The target is the HTH LytTR-type domain of VV1_0503, an uncharacterized response regulatory protein from Vibrio vulnificus.

Target sequence: IPCIGHNRIVIMATESVECAYSDISGVHVRSASQTASTQLTLKVLEEKTSLVRCHRQYLISIKAISEIKLLENGLAEIITKTGFEVPVSRRYLKLLKEMLGL

Starting antibody Fv, with heavy (HC) and light (LC) chains each numbered sequentially: VH: EVQLVQSGAEVKKPGSSVKVSCKASGYTSDDDVYSWVRQAPGQGLEWMGEIIPDIDSTYYAQKFQGRVTITADESTSTAYMELSSLRSEDTAVYYCARGNIYSHVLDYWGQGTLVTVSS VL: NFMLTQPHSVSESPGKTVTISCTRSSGSISSPNLQWYQQRPGSAPTTVIYRGSNRPSGVPDRFSGSIDSSSNSASLTISGLKTEDEADYYCQSFDLYEEIRVFGGGTKLTVL

Structure prediction before any mutation:
Amino acid sequence: IPCIGHNRIVIMATESVECAYSDISGVHVRSASQTASTQLTLKVLEEKTSLVRCHRQYLISIKAISEIKLLENGLAEIITKTGFEVPVSRRYLKLLKEMLGL
Amino acid sequence: EVQLVQSGAEVKKPGSSVKVSCKASGYTSDDDVYSWVRQAPGQGLEWMGEIIPDIDSTYYAQKFQGRVTITADESTSTAYMELSSLRSEDTAVYYCARGNIYSHVLDYWGQGTLVTVSS
Amino acid sequence: NFMLTQPHSVSESPGKTVTISCTRSSGSISSPNLQWYQQRPGSAPTTVIYRGSNRPSGVPDRFSGSIDSSSNSASLTISGLKTEDEADYYCQSFDLYEEIRVFGGGTKLTVL
């Protein structure tokens, strides 16, 4: 995954990525060791990698999930193996549970 | 700069349907969200629903679930809102508004479309 | 689902300061999910505050926004009131998990 560094492009290995997300400063890819920006969109990352959408703003690696934290009203939040919190919208919750065999 | 231009005012009879268009000009992105908000005379803003065209995801306020259909045509940069089974209470100005998936603000608004429902 | 409650109307004299509140009924109010819109008569709304306290370009610095976690509310403060500030003001939030938008009922500001 090509990422933007100061005066350079940093290549992040796809298999190392725990999640990708979009915020006001752009699209970010997070590994256990770093977070970097990319010019790729969440749609392209979803199409080109094994990352799975769990929210309009978030993609997650199934292998990076440590916990599914149960919230009120049947909602959920993902905790990654490095402790990063990722929201799961109601739209994607059922599919995510199916992929995890829950 | 983004501009949103909506279709013209309509007069409808109870029981019919209306479809309002909203054409965007200027820069667009994969993260665009097109939202529909209505305002009855003398009343506040009421969110109806929205679409993320890039992933073809639609979201509806519970009040309008089953009566509203929101679509988009990316080739023409146009979003549509169709409201069925019209009643007099549906008389309002219907706004389209554009935001993105991450900021949660609606930063561009169309001029509004008056829909009048009368017998 | 939650509601956003605003006072129906507020008024104040030119040059003075007014504060418009927006109280969230359930769940925590948060800066990233709180916007304020101004709507002048006959016009579409425009953004005056986004993400709790940020002003878009072109919005005067006499407009400010804040969050009070203890009362679960947001405030829009307008100092140095001008007659042109007479408008309706709406707060708006986003439910992160249901992915829906909620508007407050609106506040009519009168500048006397």

All structures and binding effects described here are computed predictions, not experimental measurements.

Round 1 pairs HC Y102H with LC F94E. The tyrosine lies against target S22, D23, I24 and Q57, and the phenylalanine against target R56. Predicted binding is essentially unchanged, so the starting design remains the running best. The histidine hydrogen-bonds to target S22 and the glutamate forms a salt bridge with R56, but HC H104 loses its bond to target Q57. Gains and losses may cancel.

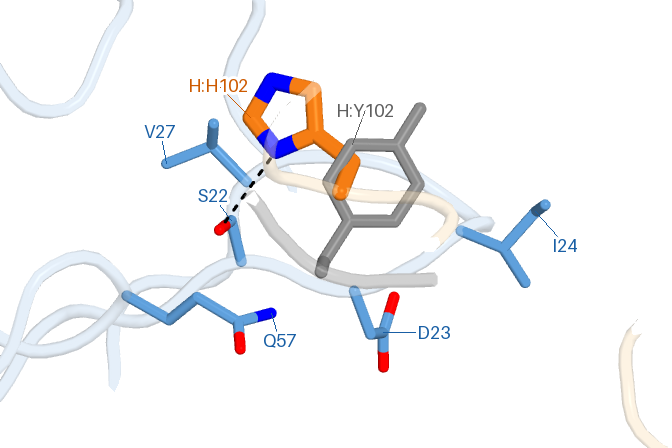
HC Y102H, with the old side chain gray, the new one orange, and target residues including S22, I24 and Q57 blue. Here and below, any dashes link polar atoms that lie close in one sampled model; some don't hold up in repeat predictions, and the text doesn't count them.

Round 2 combines HC I52A, HC Y102A and LC F94Y. The isoleucine and phenylalanine both touch target R56, while HC Y102 covers the target's S22 to I24 stretch. Predicted affinity decreases, and the edits are dropped. LC Y94 hydrogen-bonds to R56, but HC A52 makes no lasting contact and HC A102 touches only target S22 and D23. Lost packing may outweigh the new bond.

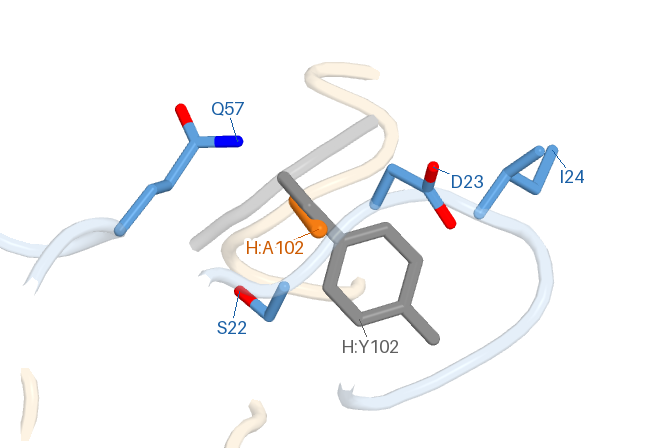
HC Y102A beside target S22, D23, I24 and Q57.

Round 3 repeats HC I52A and Y102A, now with HC S57E, at a serine that only grazes target R91 and Y92. Predicted binding is slightly stronger, and this becomes the running best. The glutamate forms a salt bridge with R91 and a hydrogen bond with Y92. These may compensate for the shortened side chains, although this design also differs from round 2 in retaining LC F94.

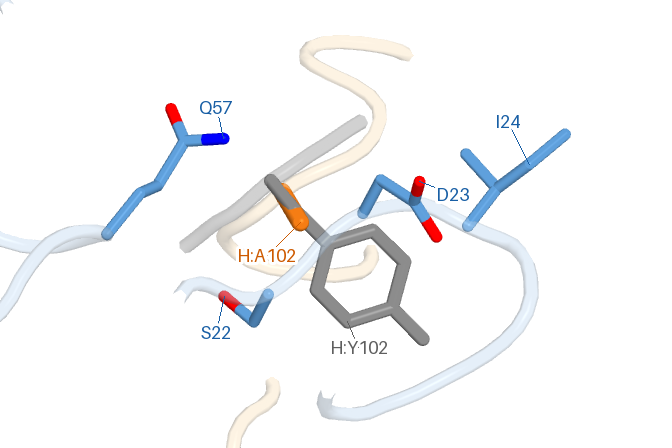
HC Y102A with target S22, D23, I24 and Q57.

Round 4 makes one edit, LC R101Y, replacing an arginine close to target R56. Predicted affinity increases slightly, and the edit is carried forward. The tyrosine hardly reaches R56, so relief of repulsion between positive charges is a likelier explanation than new packing.

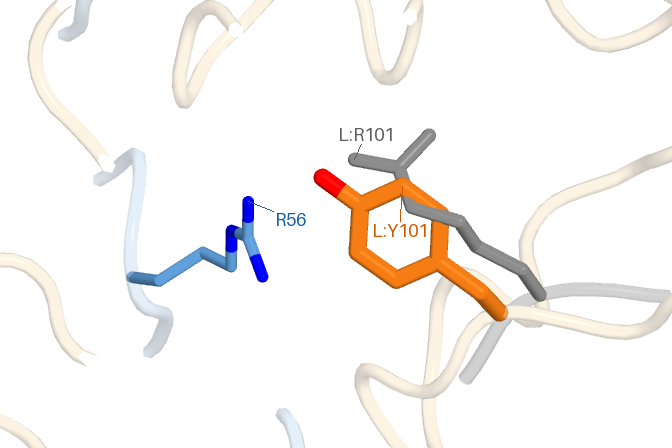
LC R101Y near target R56.

Round 5 tries HC Y59E, HC I101Q and LC F94W. All three old residues rest against target R56, and HC Y59 also meets target R91. The combination is predicted to impair binding and is set aside. The glutamate and glutamine make only glancing contact, and the tryptophan lies against target Q57 instead. Removing this much nonpolar packing from R56 is a plausible cost.

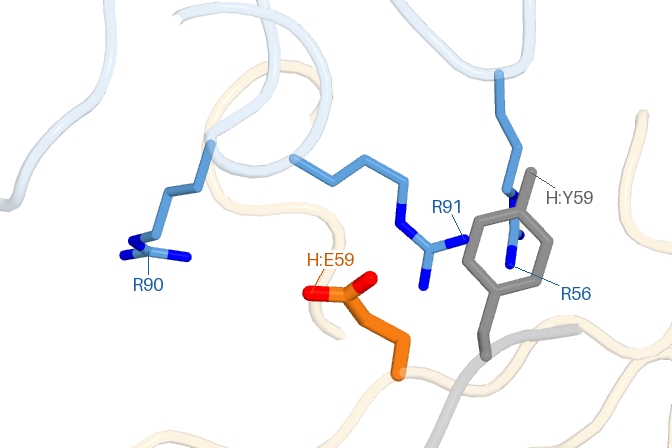
HC Y59E with target R56, R90 and R91.

Round 6 brings HC E57A, A102R and H104N. Beforehand, the glutamate bonds to target R91 and Y92, the alanine touches target D23, and the histidine bonds to target Q57. Predicted binding is slightly stronger, and all three edits join the running best. HC A57 rests on R91, HC R102 reaches target S22 and D23 and makes a backbone hydrogen bond to Q57, and HC N104 bonds to both R56 and Q57 of the target. Together, these contacts may make up for the surrendered salt bridge.

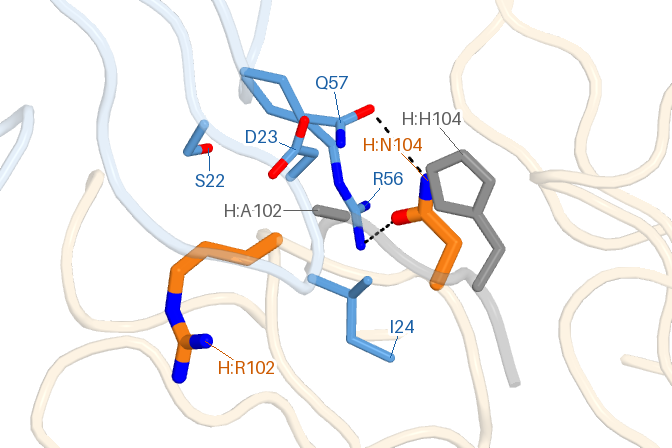
HC A102R and H104N with target S22, D23, I24, R56 and Q57.

In round 7, LC E99R replaces a glutamate that touches target H55 and hydrogen-bonds to target S89 and the R56 backbone. Predicted affinity decreases sharply, and the glutamate stays. The complex has no reliable modelled arrangement, so new contacts cannot be assigned. A longer, positive side chain probably disrupts those bonds and repels R56.

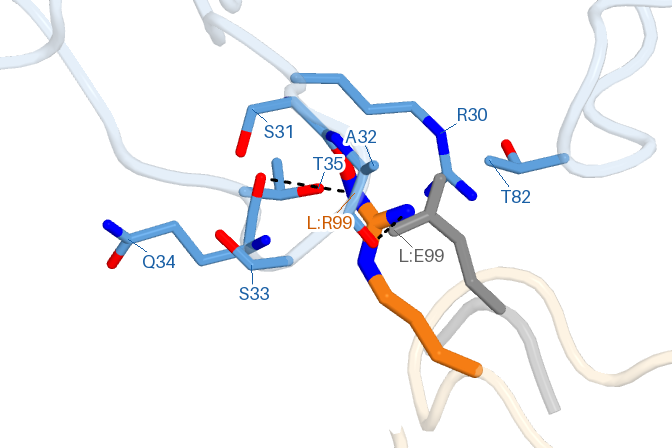
LC E99R, with the old binder overlaid on the new pose, near target R30 to T35 and T82.

Round 8 introduces aromatics through HC I55Y, HC I101Y and LC E98W. HC I55 contacts target R56, HC I101 only brushes the target, and LC E98 forms a salt bridge with target R90. Predicted binding is much weaker, and none is kept. The rings find target partners (K43 and R53, R56, and R90, respectively), but salt bridges to R90 and K43 disappear. Added bulk seems a poor substitute for those charge pairs, though no edit is isolated.

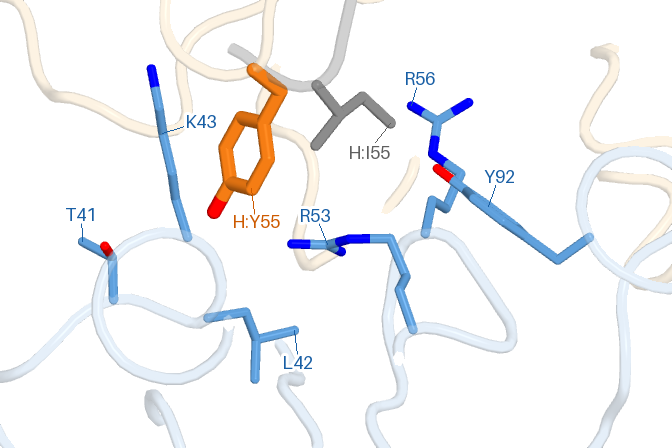
HC I55Y among target residues including K43, R53 and R56.

Round 9 tests HC I101L, HC R102A and LC Y101R. The isoleucine makes little contact, the arginine lies on target S22 and D23, and the tyrosine now hydrogen-bonds to target R56. These edits are predicted to impair binding, so the running best stands. The leucine packs against R56, but the alanine loses S22 and a positive charge returns beside R56. Either could contribute.

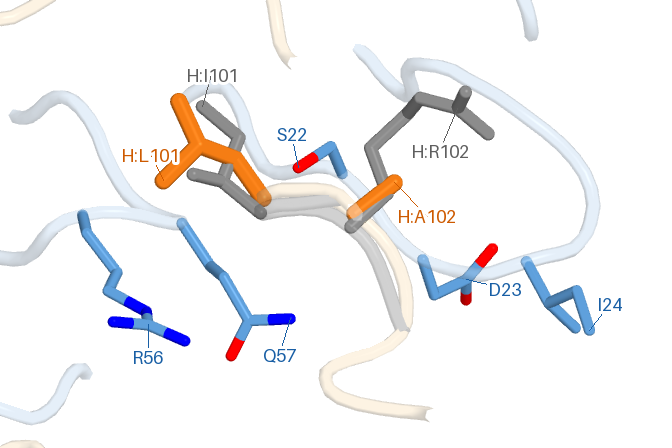
HC R102A and I101L with target S22, D23, I24, R56 and Q57.

Round 10 couples HC V33D, at a position without steady target contact, with HC R102Y, replacing the arginine next to target S22, D23 and Q57. Predicted affinity decreases greatly, and both are discarded. The aspartate forms a salt bridge with target R56, and the tyrosine meets target S22 and V27, while HC N104 loses its bonds to R56 and Q57. The new charge pair may come at the expense of an existing polar network.

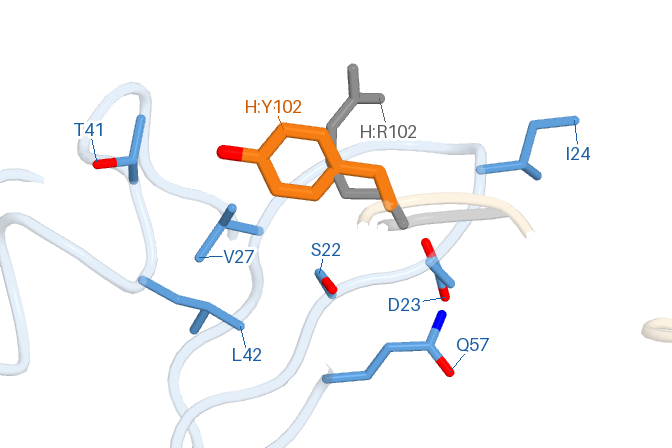
HC R102Y beside target S22, D23, I24, V27 and Q57.

Round 11 makes HC A57R alone, where the alanine sits against target R91. Predicted binding is far weaker, so alanine is retained. The arginine hydrogen-bonds to target Y92, but HC T58 loses its backbone bond to R91 and HC D54 its salt bridge with target K43. Since serine, glutamate and alanine are all accommodated here, a long cation beside R91 is the likely problem.

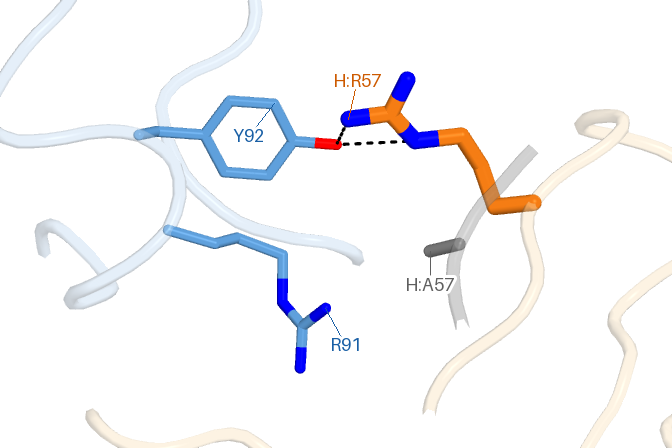
HC A57R with target R91 and Y92.

In round 12, HC R102H replaces the arginine contacting target S22, D23 and Q57. Predicted affinity holds about level, and the running best keeps arginine. The histidine hydrogen-bonds to S22 and preserves the backbone bond to Q57, which may balance the lost D23 contact.

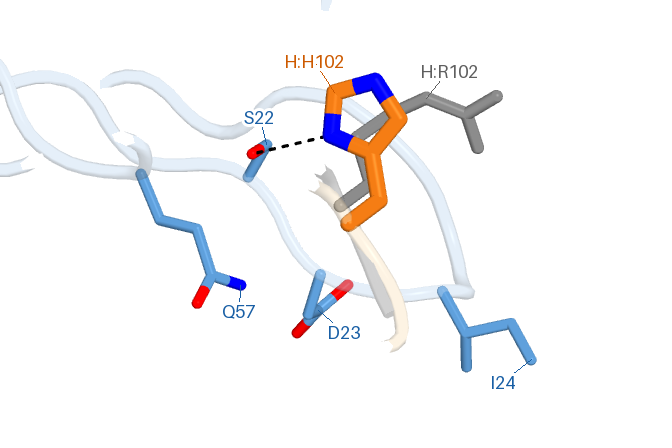
HC R102H beside target S22, D23, I24 and Q57.

Round 13 restores two starting residues with HC A52I and LC Y101R. The alanine has no lasting contact, and the tyrosine bonds to target R56. The pair is predicted to improve binding and gives the new running best. The isoleucine packs against R56 again, while the arginine puts a like charge nearby. Round 4 slightly favored tyrosine, so restored packing is a plausible explanation, but HC A52I is not tested alone.

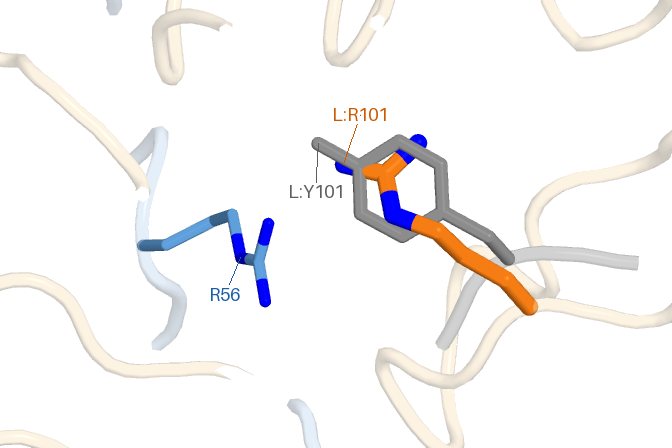
LC Y101R near target R56.

Round 14 applies HC A57E and R102A. The alanine touches target R91, and the arginine touches target D23 while making backbone bonds to I24 and Q57. Predicted binding is slightly weaker, and neither edit is adopted. The glutamate regains its bonds to target R91 and Y92, but the backbone bond to I24 goes, as does the one from HC D56 to R91. The recovered salt bridge apparently does not quite cover these losses.

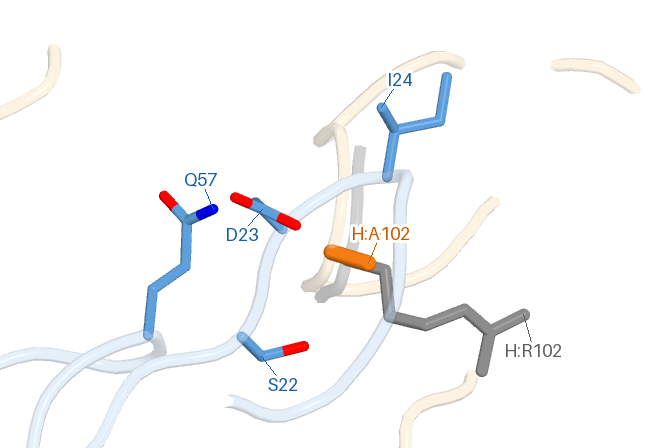
HC R102A with target S22, D23, I24 and Q57.

Round 15 combines HC V33Y, HC Y59E and LC E99H. The valine skims target R56, the tyrosine lies against target R56 and R91, and the glutamate bonds to target R56 and S89. Predicted affinity decreases steeply, leaving the running best in place. No dependable pose emerges to explain this, though disturbing several neighbors of R56, including a salt-bridge partner, is a likely cause.

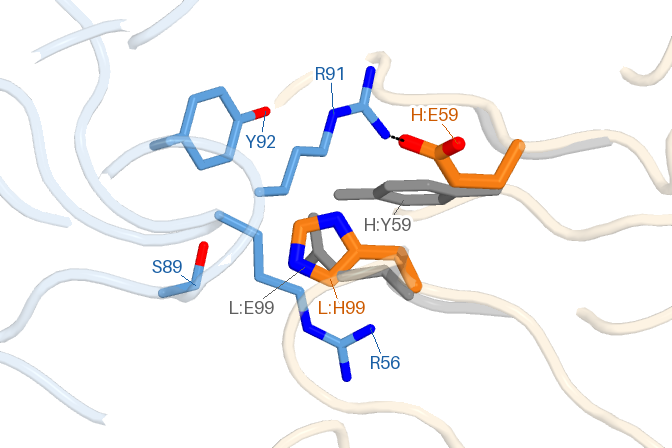
LC E99H and HC Y59E, with the old binder overlaid on the new pose, near target R56, S89, R91 and Y92.

Round 16 tries HC D30L, HC N104L and LC E99T. The aspartate scarcely meets target T41, while the asparagine and glutamate both bond to target R56. The set is predicted to impair binding severely and is dropped. The binder's placement is again too uncertain to give contacts. Every replacement of LC E99 has ended this way, suggesting that it anchors the interface, though only round 7 isolates it.

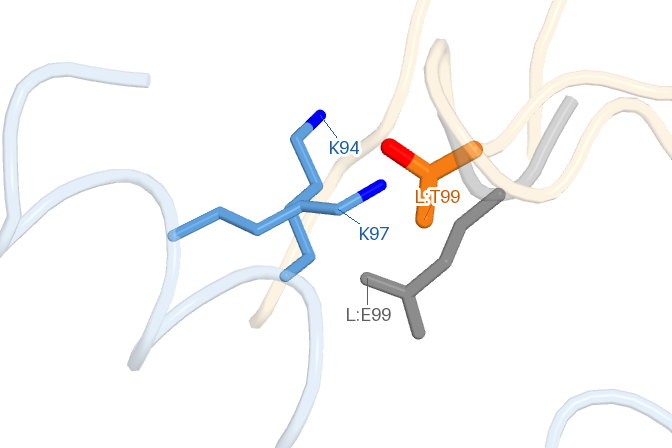
LC E99T, with the old binder overlaid on the new pose, near target K94 and K97.

Round 17 makes HC D30H, HC R102W and LC E98Y. The aspartate is near target T41, the arginine contacts target D23, I24 and Q57, and the glutamate pairs with target R90. Predicted binding is weaker, and the running best is unchanged. The histidine reaches T41, the tryptophan spreads over target S22 to I24, and the tyrosine meets target L75 and R90. As in round 8, extra packing may not repay the lost R90 salt bridge.

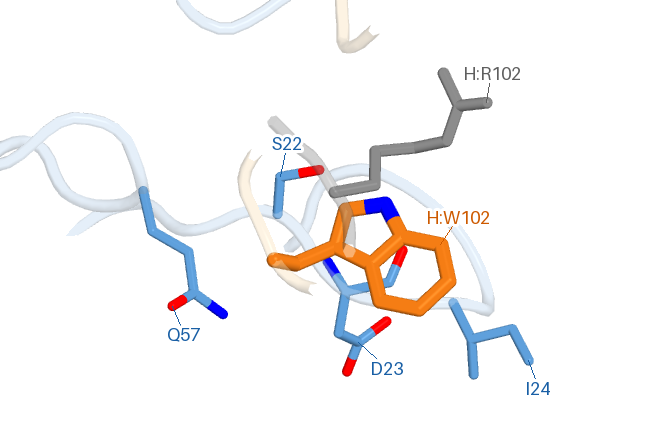
HC R102W beside target S22, D23, I24 and Q57.

Round 18 combines HC N104L, LC R51F and LC Y97T. The asparagine bonds to target R56, the arginine touches target I24, and the tyrosine nestles against target L71, L75 and P87 while bonding to E77. Predicted affinity decreases greatly, and the edits are not kept. The phenylalanine still meets I24, but the leucine cannot replace the R56 bond, and the threonine retains only L75 and a backbone bond with target R90. Lost hydrophobic coverage and lost hydrogen bonds may both matter.

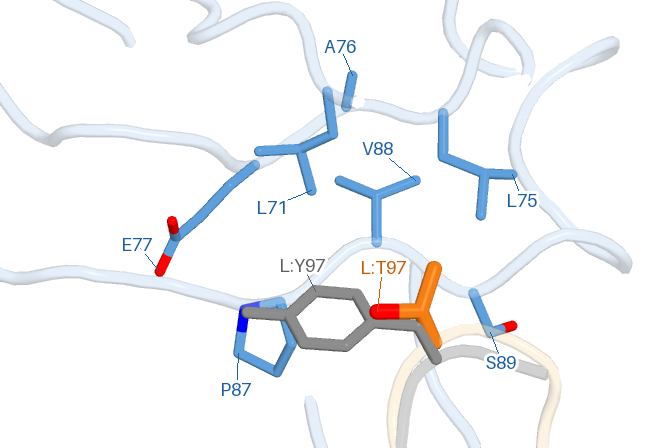
LC Y97T among target residues including L71, L75, E77 and P87.

The overall best is the round 13 design. It differs from the start by HC S57A, Y102R and H104N, and its predicted binding is far stronger.

Final sequence: VH: EVQLVQSGAEVKKPGSSVKVSCKASGYTSDDDVYSWVRQAPGQGLEWMGEIIPDIDATYYAQKFQGRVTITADESTSTAYMELSSLRSEDTAVYYCARGNIRSNVLDYWGQGTLVTVSS VL: NFMLTQPHSVSESPGKTVTISCTRSSGSISSPNLQWYQQRPGSAPTTVIYRGSNRPSGVPDRFSGSIDSSSNSASLTISGLKTEDEADYYCQSFDLYEEIRVFGGGTKLTVL

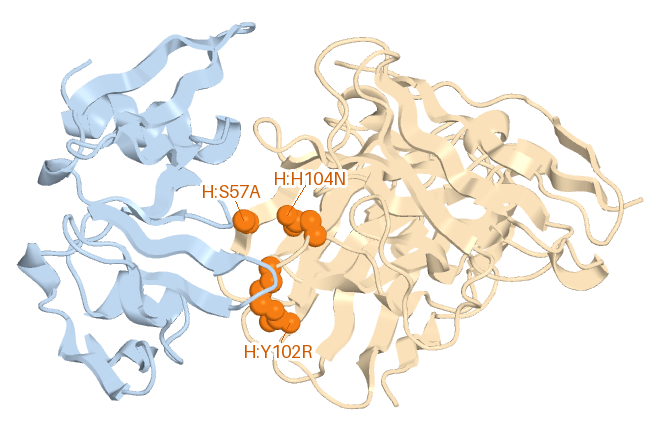
The whole final complex, with the target pale blue, the binder pale orange and side chains that differ from the start as orange spheres.

The predictions favor a binder that surrounds target R56 with both charge and packing. HC E50 and LC E99 supply salt bridges, HC N104 adds a hydrogen bond, and HC I52, Y59 and I101 join LC F94 in providing nonpolar surface. LC E99, which also bonds to target S89, looks especially worth preserving. More acid is not automatically helpful, since no design adding it at HC 33, HC 59 or LC 94 improves predicted binding.

Elsewhere, the models favor tyrosine at LC 97 for the target's L71, L75 and P87 patch, and glutamate at LC 98 for target R90, although both preferences rest on combined edits. HC 57 suits alanine or glutamate beside target R91. HC 102 is more permissive, with arginine and histidine about equal and both making a backbone bond to target Q57. LC 101 tolerates arginine, though tyrosine is slightly favored in the only isolated comparison.

The predictions argue most directly against arginine at HC 57 or LC 99, where it faces the target's own arginines. They also disfavor combinations that strip packing from target R56 or trade established salt bridges for aromatic bulk.